A surface that mixes charged and nonpolar groups poses a chemical problem: a binder must cover the greasy parts without stripping water from charges that it cannot then pair. This site on a nucleotidyltransferase from Mobiluncus was such a surface, and the binder was a nanobody. The effects described here come from a structural model, so both the structures and the outcomes are plausible but untested predictions.

The target sequence was: MQERLLRPLQEKPRETLKRNLDKVRAFLDCAHVTHPRVFGSVAQGEDRVDSDIDFLVVLPEGIGLMGKNRIREGLEDILGVPVDVVSDTPFTAGALDQARSEAVELGRIA

The starting nanobody was: QVQLVESGGGLVQVGGSLRLSCVVSGSDFSNSIVGWYRQAPGKRREMVADIFIDGGTEYAGSVKGRFTISRDNAKKTSYLQMNNVKPEDTGVYYCRLLDGRIYWGQGTQVTVSS

Folding the sequences together gives this model.
């Protein structure tokens, strides 16, 4: 933990994601999270050092908000950057149209 | 510009009730998903409740049965009714809007006193 108390790296979250892509994939696979994509500023190359990473994913059925919180926290533990997790479900049609159109497959970040 | 303004926070006794409001401007609102999050001192911000476009809801297990999220599309407002509050409900409560992008409010403080 002591290295976390030093001045944070000035790298943008997109670069942080690239560096940790294998760990992120492994974690999501173990959690049965599929179709991982990113949207928002990271996907568009508009991210700043203080930007969040917004993930668009398909979650296991019945996972609930407790499970969604655990996935978000797991990603934050890997990345050291604030993360938001959005579920791509039929209930979110319309609200997610722009997010889906902006989304970049996780494999293409690499 | 999308703006979210939370209100209704304050001091509440254990077992009491409090209603939070989130008023949204600069968005259609009716085509958005609204969430409530909270952050206790020294802890991460956590999801508390979501309300979807069709009115369907999800709750964190720690608040299910005690908190109720609702929306009034005509007023562009989401409410979080907090009943039977516990000390662990203390924290800053944030409104989150998903409308193409993610938007956050400034937060409103809830303090549960024994």
């Amino acid at each position: 933990m002591q290295e976390r108390l030093l001045r944070p790296l000035q790298e943008k979250p997109r670069e942080t994601l690239k560096r940790n892509l294998d760990k992120v994939r492994a974690f999501l696979d173990c959690a049965h999270v599929t179709h991982p994509r990113v949207f928002g500023s990271v996907a568009q190359g508009e991210d700043r050092v203080d930007s969040d990473i917004d993930f668009l994913v398909v979650l296991p059925e019945g996972i609930g908000l407790m499970g969604k919180n655990r996935i978000r926290e797991g990603l934050e533990d890997i990345l050291g950057v604030p993360v938001d997790v959005v579920s791509d479900t039929p209930f979110t049609a319309g609200a997610l149209d722009q997010a889906r159109s902006e989304a970049v497959e996780l494999g293409r970040i690499a | 510009q999308v703006q979210l303004v939370e209100s209704g926070g304050g001091l509440v006794q254990v077992g009491g009730s409090l209603r939070l409001s989130c008023v949204v401007s600069g968005s259609d609102f009716s085509n958005s998903i609204v969430g409530w999050y909270r952050q206790a001192p020294g802890k991460r911000r956590e999801m508390v409740a979501d309300i979807f476009i069709d009115g369907g809801t999800e709750y964190a297990g720690s608040v299910k049965g005690r908190f109720t999220i609702s929306r009034d599309n005509a007023k562009k407002t989401s409410y979080l009714q907090m009943n039977n509050v516990k000390p662990e409900d203390t924290g800053v409560y944030y409104c989150r809007l998903l409308d193409g992008r993610i938007y956050w409010g400034q937060g409103t403080q809830v303090t549960v006193s024994s």

Numbering is sequential along each chain and follows no antibody scheme. Every substitution was made in the nanobody, on the parent, meaning the best design so far.

At the start, the nanobody's framework lay against a target helix, with R44 pairing with target E76 and D77, and M47 resting on target L65, K68 and N69. From CDR2, D50 and E58 paired with target K68. CDR3 reached across the target's strands and loops, touching both acidic and nonpolar residues.

The first variant combined G100D and I102W in CDR3, and it underperformed badly in silico. In the parent, G100 made a backbone hydrogen bond with target A95, and I102 lay against target F39, D54 and D84. The variant could not be placed reliably on the target. Either the added charge or the bulky indole might have been responsible.

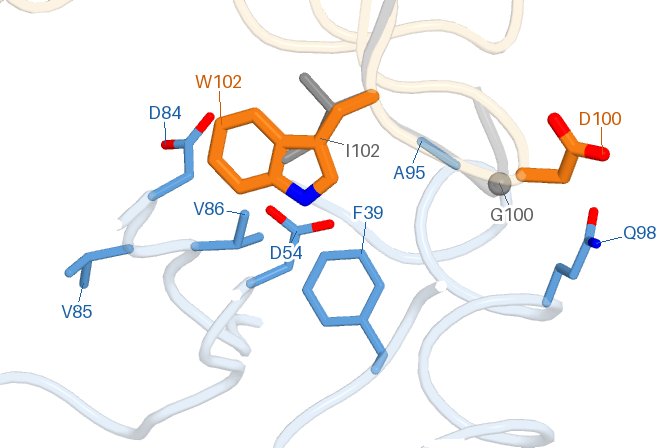
G100D and I102W are laid onto the parent's pose near target F39, D84 and A95, with old side chains gray, new ones orange and target residues blue. Dashes in these pictures mark polar contacts in a single prediction; the description keeps to bonds found in a majority of the models.

Pairing R96S with G100D also ranked far worse. R96, in CDR3, had formed a salt bridge with target D84, which a short, neutral serine cannot reproduce. Again no dependable pose emerged. G100D was common to both variants, but it was never tested alone.

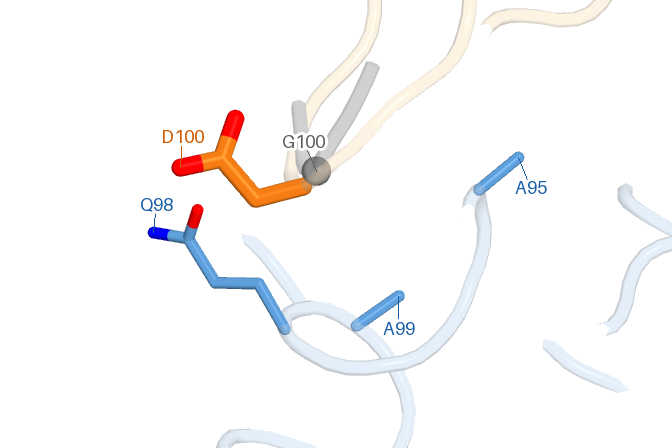
G100D is laid onto the parent's pose beside target A95, Q98 and A99.

With D54M in CDR2 and R101F in CDR3, predicted affinity decreased sharply. The nanobody's D54 had no consistent contact, whereas R101 lay against target G40 and formed salt bridges with target E46 and E102. The binding mode became uncertain. Losing the positive charge was a plausible cause, though D54M could have contributed.

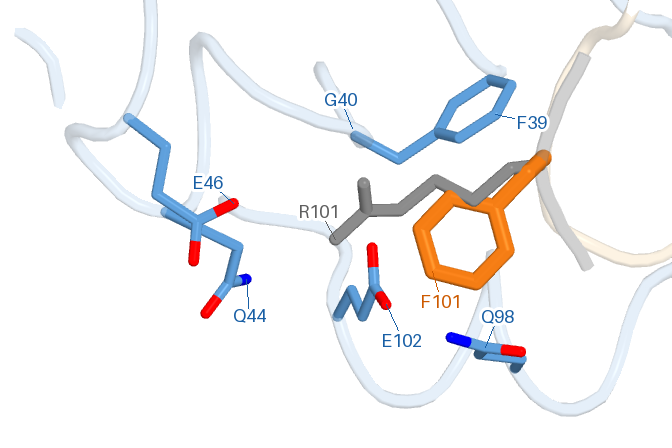
R101F is superimposed on the parent's pose near target G40, E46 and E102.

E58M with R101D was computed to be highly unfavorable. E58 had touched target L65 and paired with target K68, and methionine removed its charge. Aspartate at 101 would have faced two target glutamates with a like charge. The model found no convincing arrangement, and the two effects could not be separated.

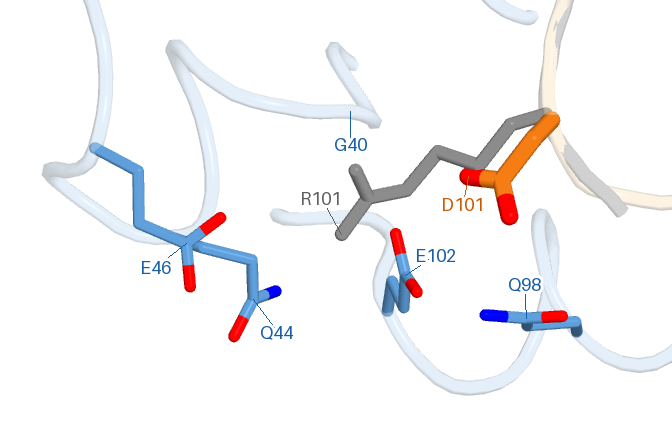
R101D is laid onto the parent's pose near target Q44, E46 and E102.

I33V in CDR1 together with F52G in CDR2 outperformed the parent in silico. V33 kept the isoleucine's contact with target T92 but lost that with target A95, while F52 had only grazed target F91 and T92. Nearby, D50 gained contact with target F91, I53 with target G94, and L98 with target T92, although L98 left target V86. Trimming bulk may have let the loops settle differently against the target. Both substitutions were carried forward.

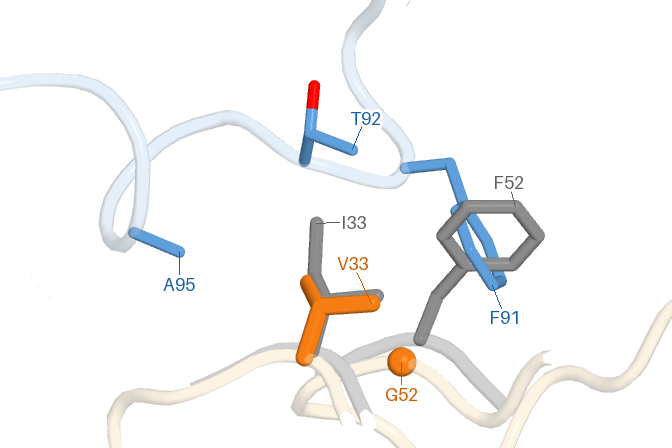
I33V and F52G are shown with target F91, T92 and A95.

G100S ranked worse than this new parent. Serine touched target Q98, but the backbone hydrogen bond with target A95 disappeared. I53 also lost target G94, and L98 lost target T92 and A95. Glycine allows close approaches and backbone angles that other residues resist, so even a small side chain may have disturbed the loop.

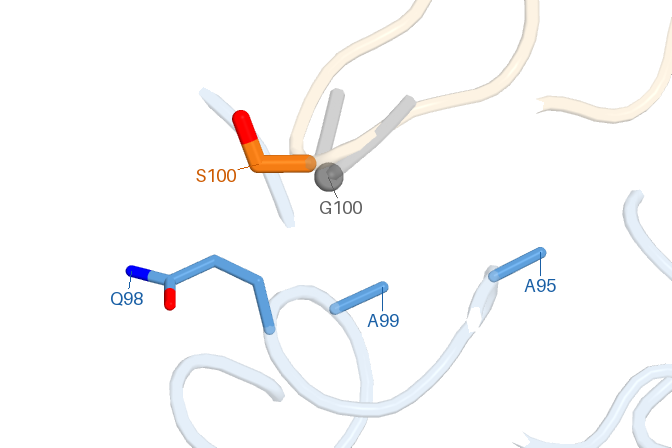
G100S is shown beside target A95, Q98 and A99.

The CDR1 substitution N31W was expected to give a much weaker binder. Asparagine had only brushed target A95, yet with tryptophan the complex had no well-defined pose. So light a contact did not explain so large a loss.

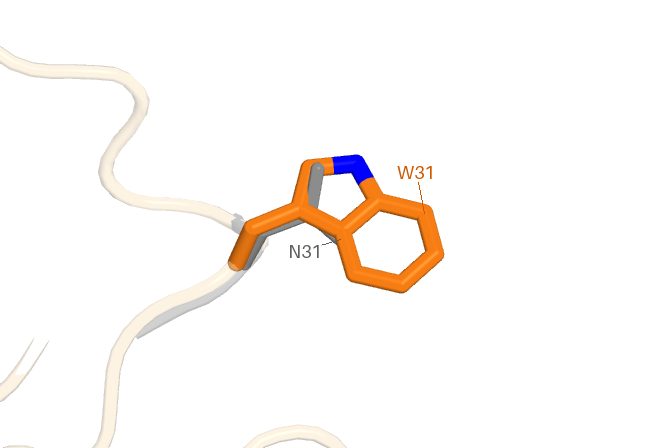
N31W is laid onto the parent's pose, with no target residue close enough to be drawn.

Predicted affinity increased with D50E in CDR2. In the parent, D50 rested against target F91 and no longer showed its original salt bridge with target K68. Glutamate made that bridge, probably because its extra methylene brought the same charge within easier reach of the lysine. E58 gained target G64 and L98 regained target V86, while M47 lost side-chain contact with target K68 and N69. This variant became the parent.

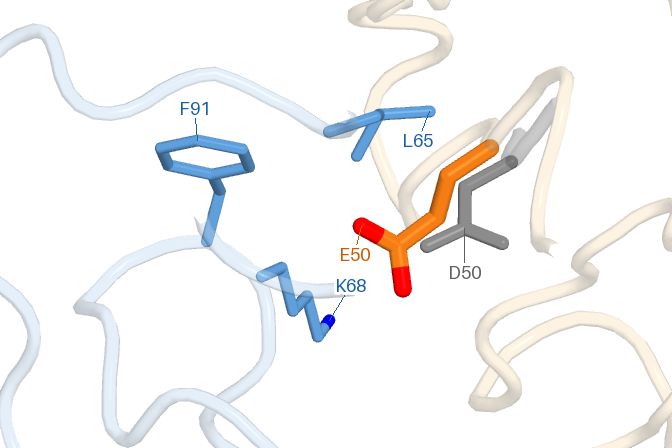
D50E is shown with target L65, K68 and F91.

N31V combined with L98W ranked far worse. In this parent N31 made a backbone hydrogen bond with target A95, which valine reduced to a glancing contact. In CDR3, W98 kept the leucine's partners, target V86 and L96, and added target F39, A95 and A99. However, R101 lost target G40 and its salt bridge with target E46, and E58 lost target G64. The larger ring may have displaced its neighbors, though N31V could share the blame.

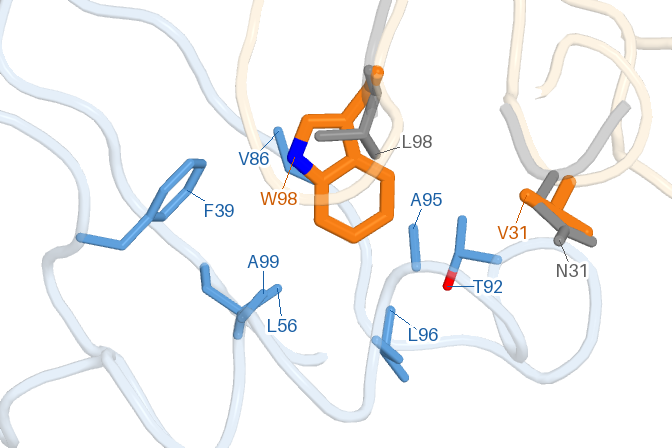
L98W and N31V are shown with target residues including F39, V86, A95 and L96.

The pair N31M and E58V underperformed by a wide margin in silico. M31 lost the backbone hydrogen bond with target A95 and merely skimmed target G94 and A95. V58 still touched target L65 but not G64, and L98 slipped off target V86. All three replacements of N31 had now accompanied large losses, although only tryptophan had been tested alone.

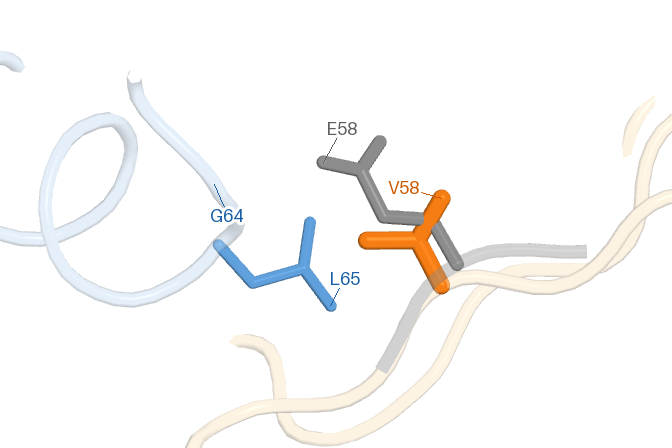
E58V is shown next to target G64 and L65.

G100A with R101F was computed to be strongly unfavorable. The pair altered both the glycine that bonded to target A95 and the arginine that paired with target E46 and E102. No trustworthy pose remained to show which mattered more.

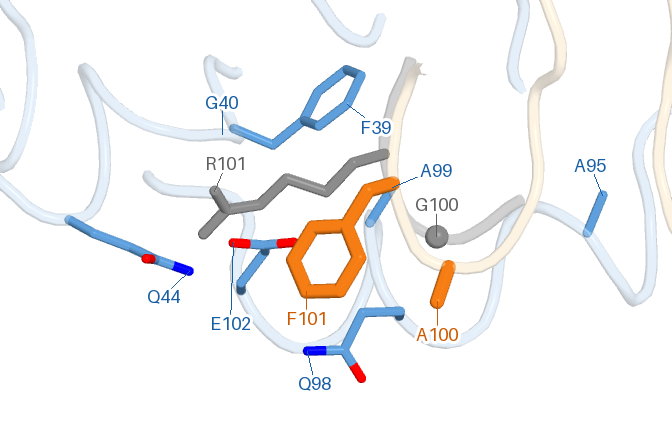
G100A and R101F are shown near target F39, A95, Q98 and E102.

R101M alone caused a large decrease in predicted affinity. Methionine lay against target F39, Q98, A99 and E102, but the salt bridges with target E46 and E102 were gone. Because methionine is also long and flexible, this suggested that the arginine's charged tip mattered more than its ability to fill space.

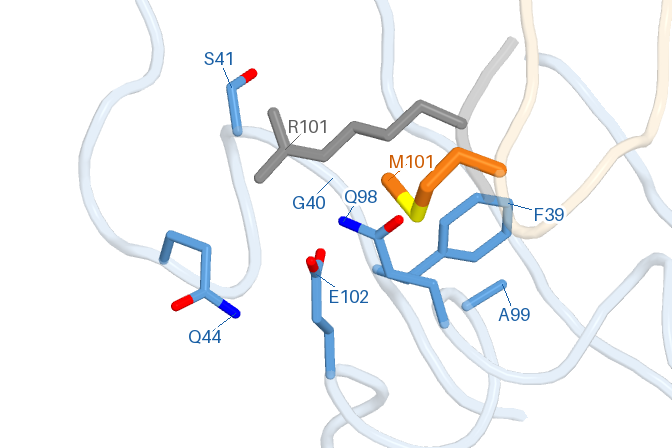
R101M is shown among target F39, Q98, A99 and E102.

R101Y ranked worse, though less severely than methionine. Tyrosine touched target Q98 and E102 and hydrogen-bonded to that glutamine. This polar contact may have offset part of the loss, but a neutral ring could not replace the salt bridges.

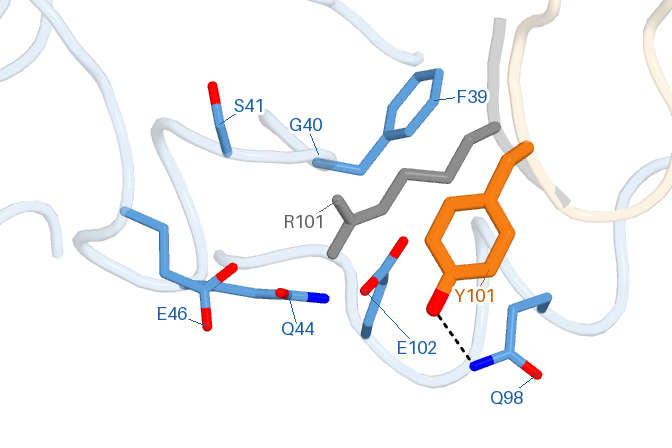
R101Y is shown with target E46, Q98 and E102.

With L98G, the nanobody was expected to be a far weaker binder. Leucine had covered target V86 and L96, and without it the pose became uncertain. Glycine probably left that hydrophobic patch unfilled and may also have loosened CDR3.

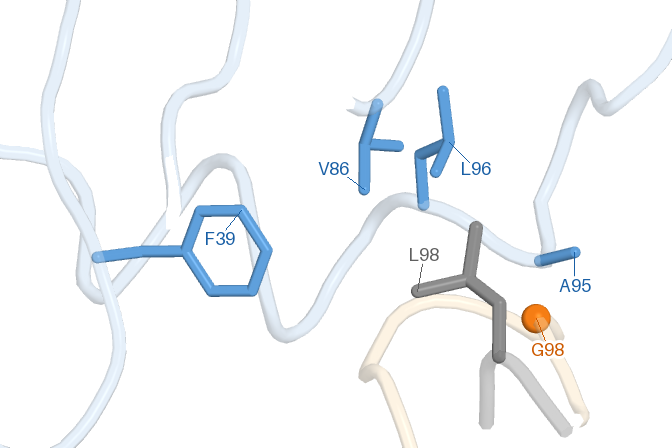
L98G is shown with target F39, V86, A95 and L96.

G100E underperformed in silico. Glutamate kept the backbone hydrogen bond with target A95, touched target Q98, and added hydrogen bonds to the backbone of target Q98 and A99. Meanwhile, R101 lost target G40 and its salt bridge with target E102. The new bonds apparently did not repay the disturbance next door.

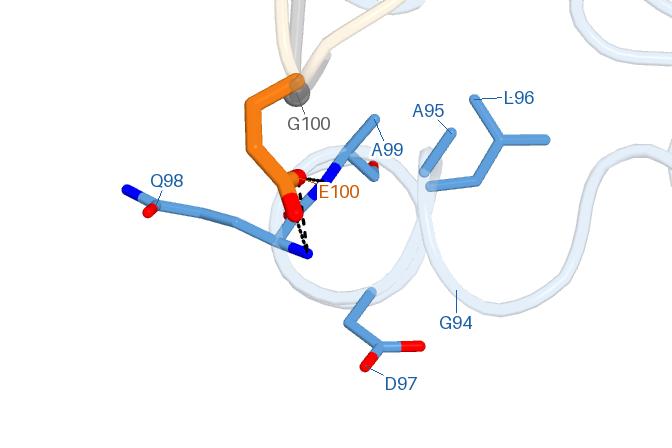
G100E is shown beside target A95, Q98 and A99.

Predicted affinity fell steeply for S32A in CDR1 with R96S. S32 had scarcely reached target A95. R96 sat near the like charge of target K68, but also lay against target D84 and paired with it. The variant had no reliable pose. Both variants containing R96S fared poorly, which suggested a useful salt bridge without isolating its effect.

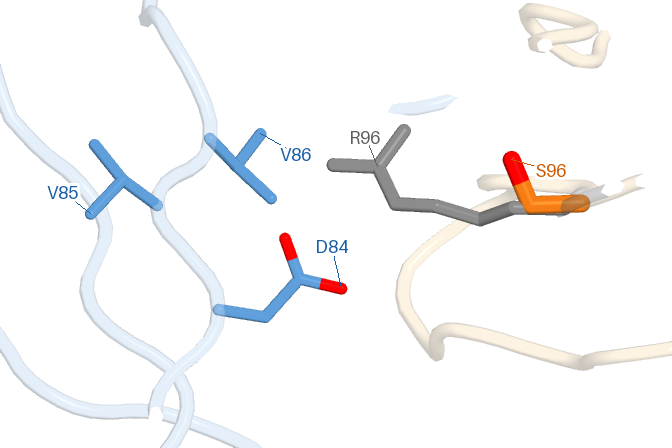
R96S is laid onto the parent's pose near target D84, V85 and V86.

G100A on its own ranked worse. Like serine, alanine touched target Q98 and lost the backbone hydrogen bond with target A95. Since glutamate had kept that bond and still underperformed, the bond could not be the whole explanation. More likely, this position accommodated side chains poorly in general.

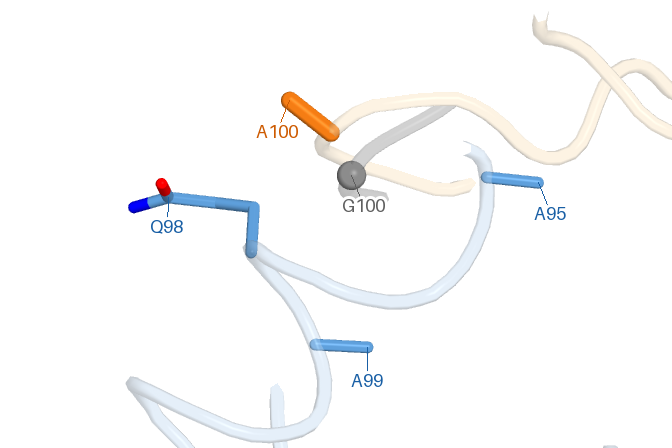
G100A is shown beside target A95, Q98 and A99.

I53P in CDR2 with D99Y in CDR3 was computed to be favorable. I53 had only loose contacts with target F91, A93, G94 and A95, whereas proline sat against target A93. Tyrosine turned the aspartate's slight contact with target A95 into firm packing, and G100 gained a backbone hydrogen bond with target A99. Proline's rigidity and tyrosine's broad ring may both have suited these small nonpolar residues. The two were kept together, so neither could be credited alone.

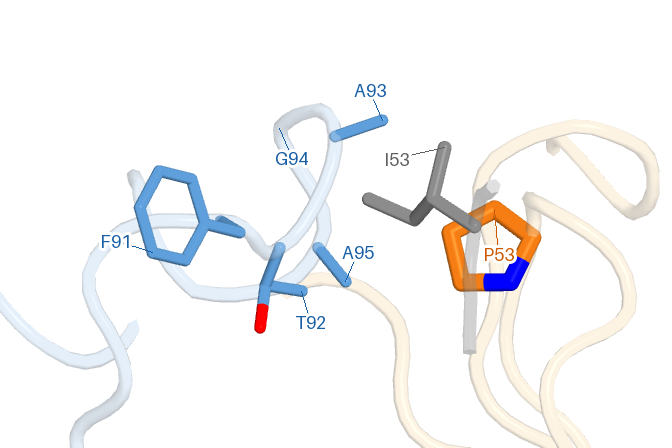
I53P is shown with the target loop from F91 to A95.

That variant was the best design overall. It carried I33V, F52G, D50E, I53P and D99Y, ranked far better than the start, and had a confidently modelled interface.

Its sequence was: QVQLVESGGGLVQVGGSLRLSCVVSGSDFSNSVVGWYRQAPGKRREMVAEIGPDGGTEYAGSVKGRFTISRDNAKKTSYLQMNNVKPEDTGVYYCRLLYGRIYWGQGTQVTVSS

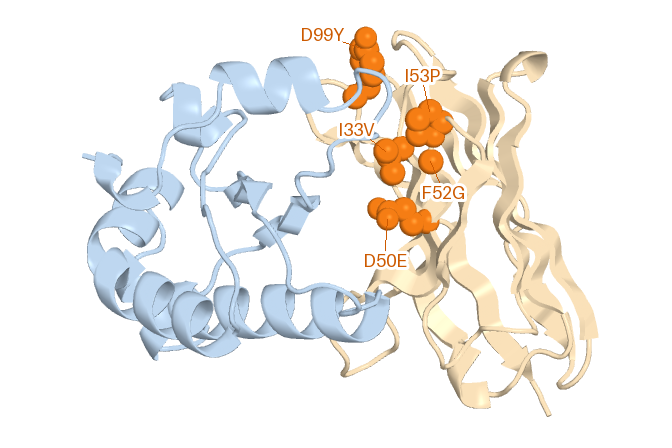
The final complex is shown with the target pale blue, the nanobody pale orange and the side chains that differ from the start as orange spheres.

Against this target, the predictions favored well-placed charges around a snug nonpolar center. On the nanobody, that meant arginine at 101 for target E46 and E102, glutamate at 50 for target K68, leucine at 98 for target V86 and L96, and glycine at 100 so that the backbone could meet target A95 and A99. Near the target's F91 to A95 loop, they favored V33 with G52, and P53 with Y99. Framework R44, R45 and M47 held the target helix but were never varied. The evidence for keeping E58, R96 and I102 came only from combined substitutions.

The predictions argued against removing the positive charge at 101, adding a side chain at 100, emptying position 98 or putting tryptophan at 31. They also disfavored variants that gained contacts while pulling R101 away from its acidic partners.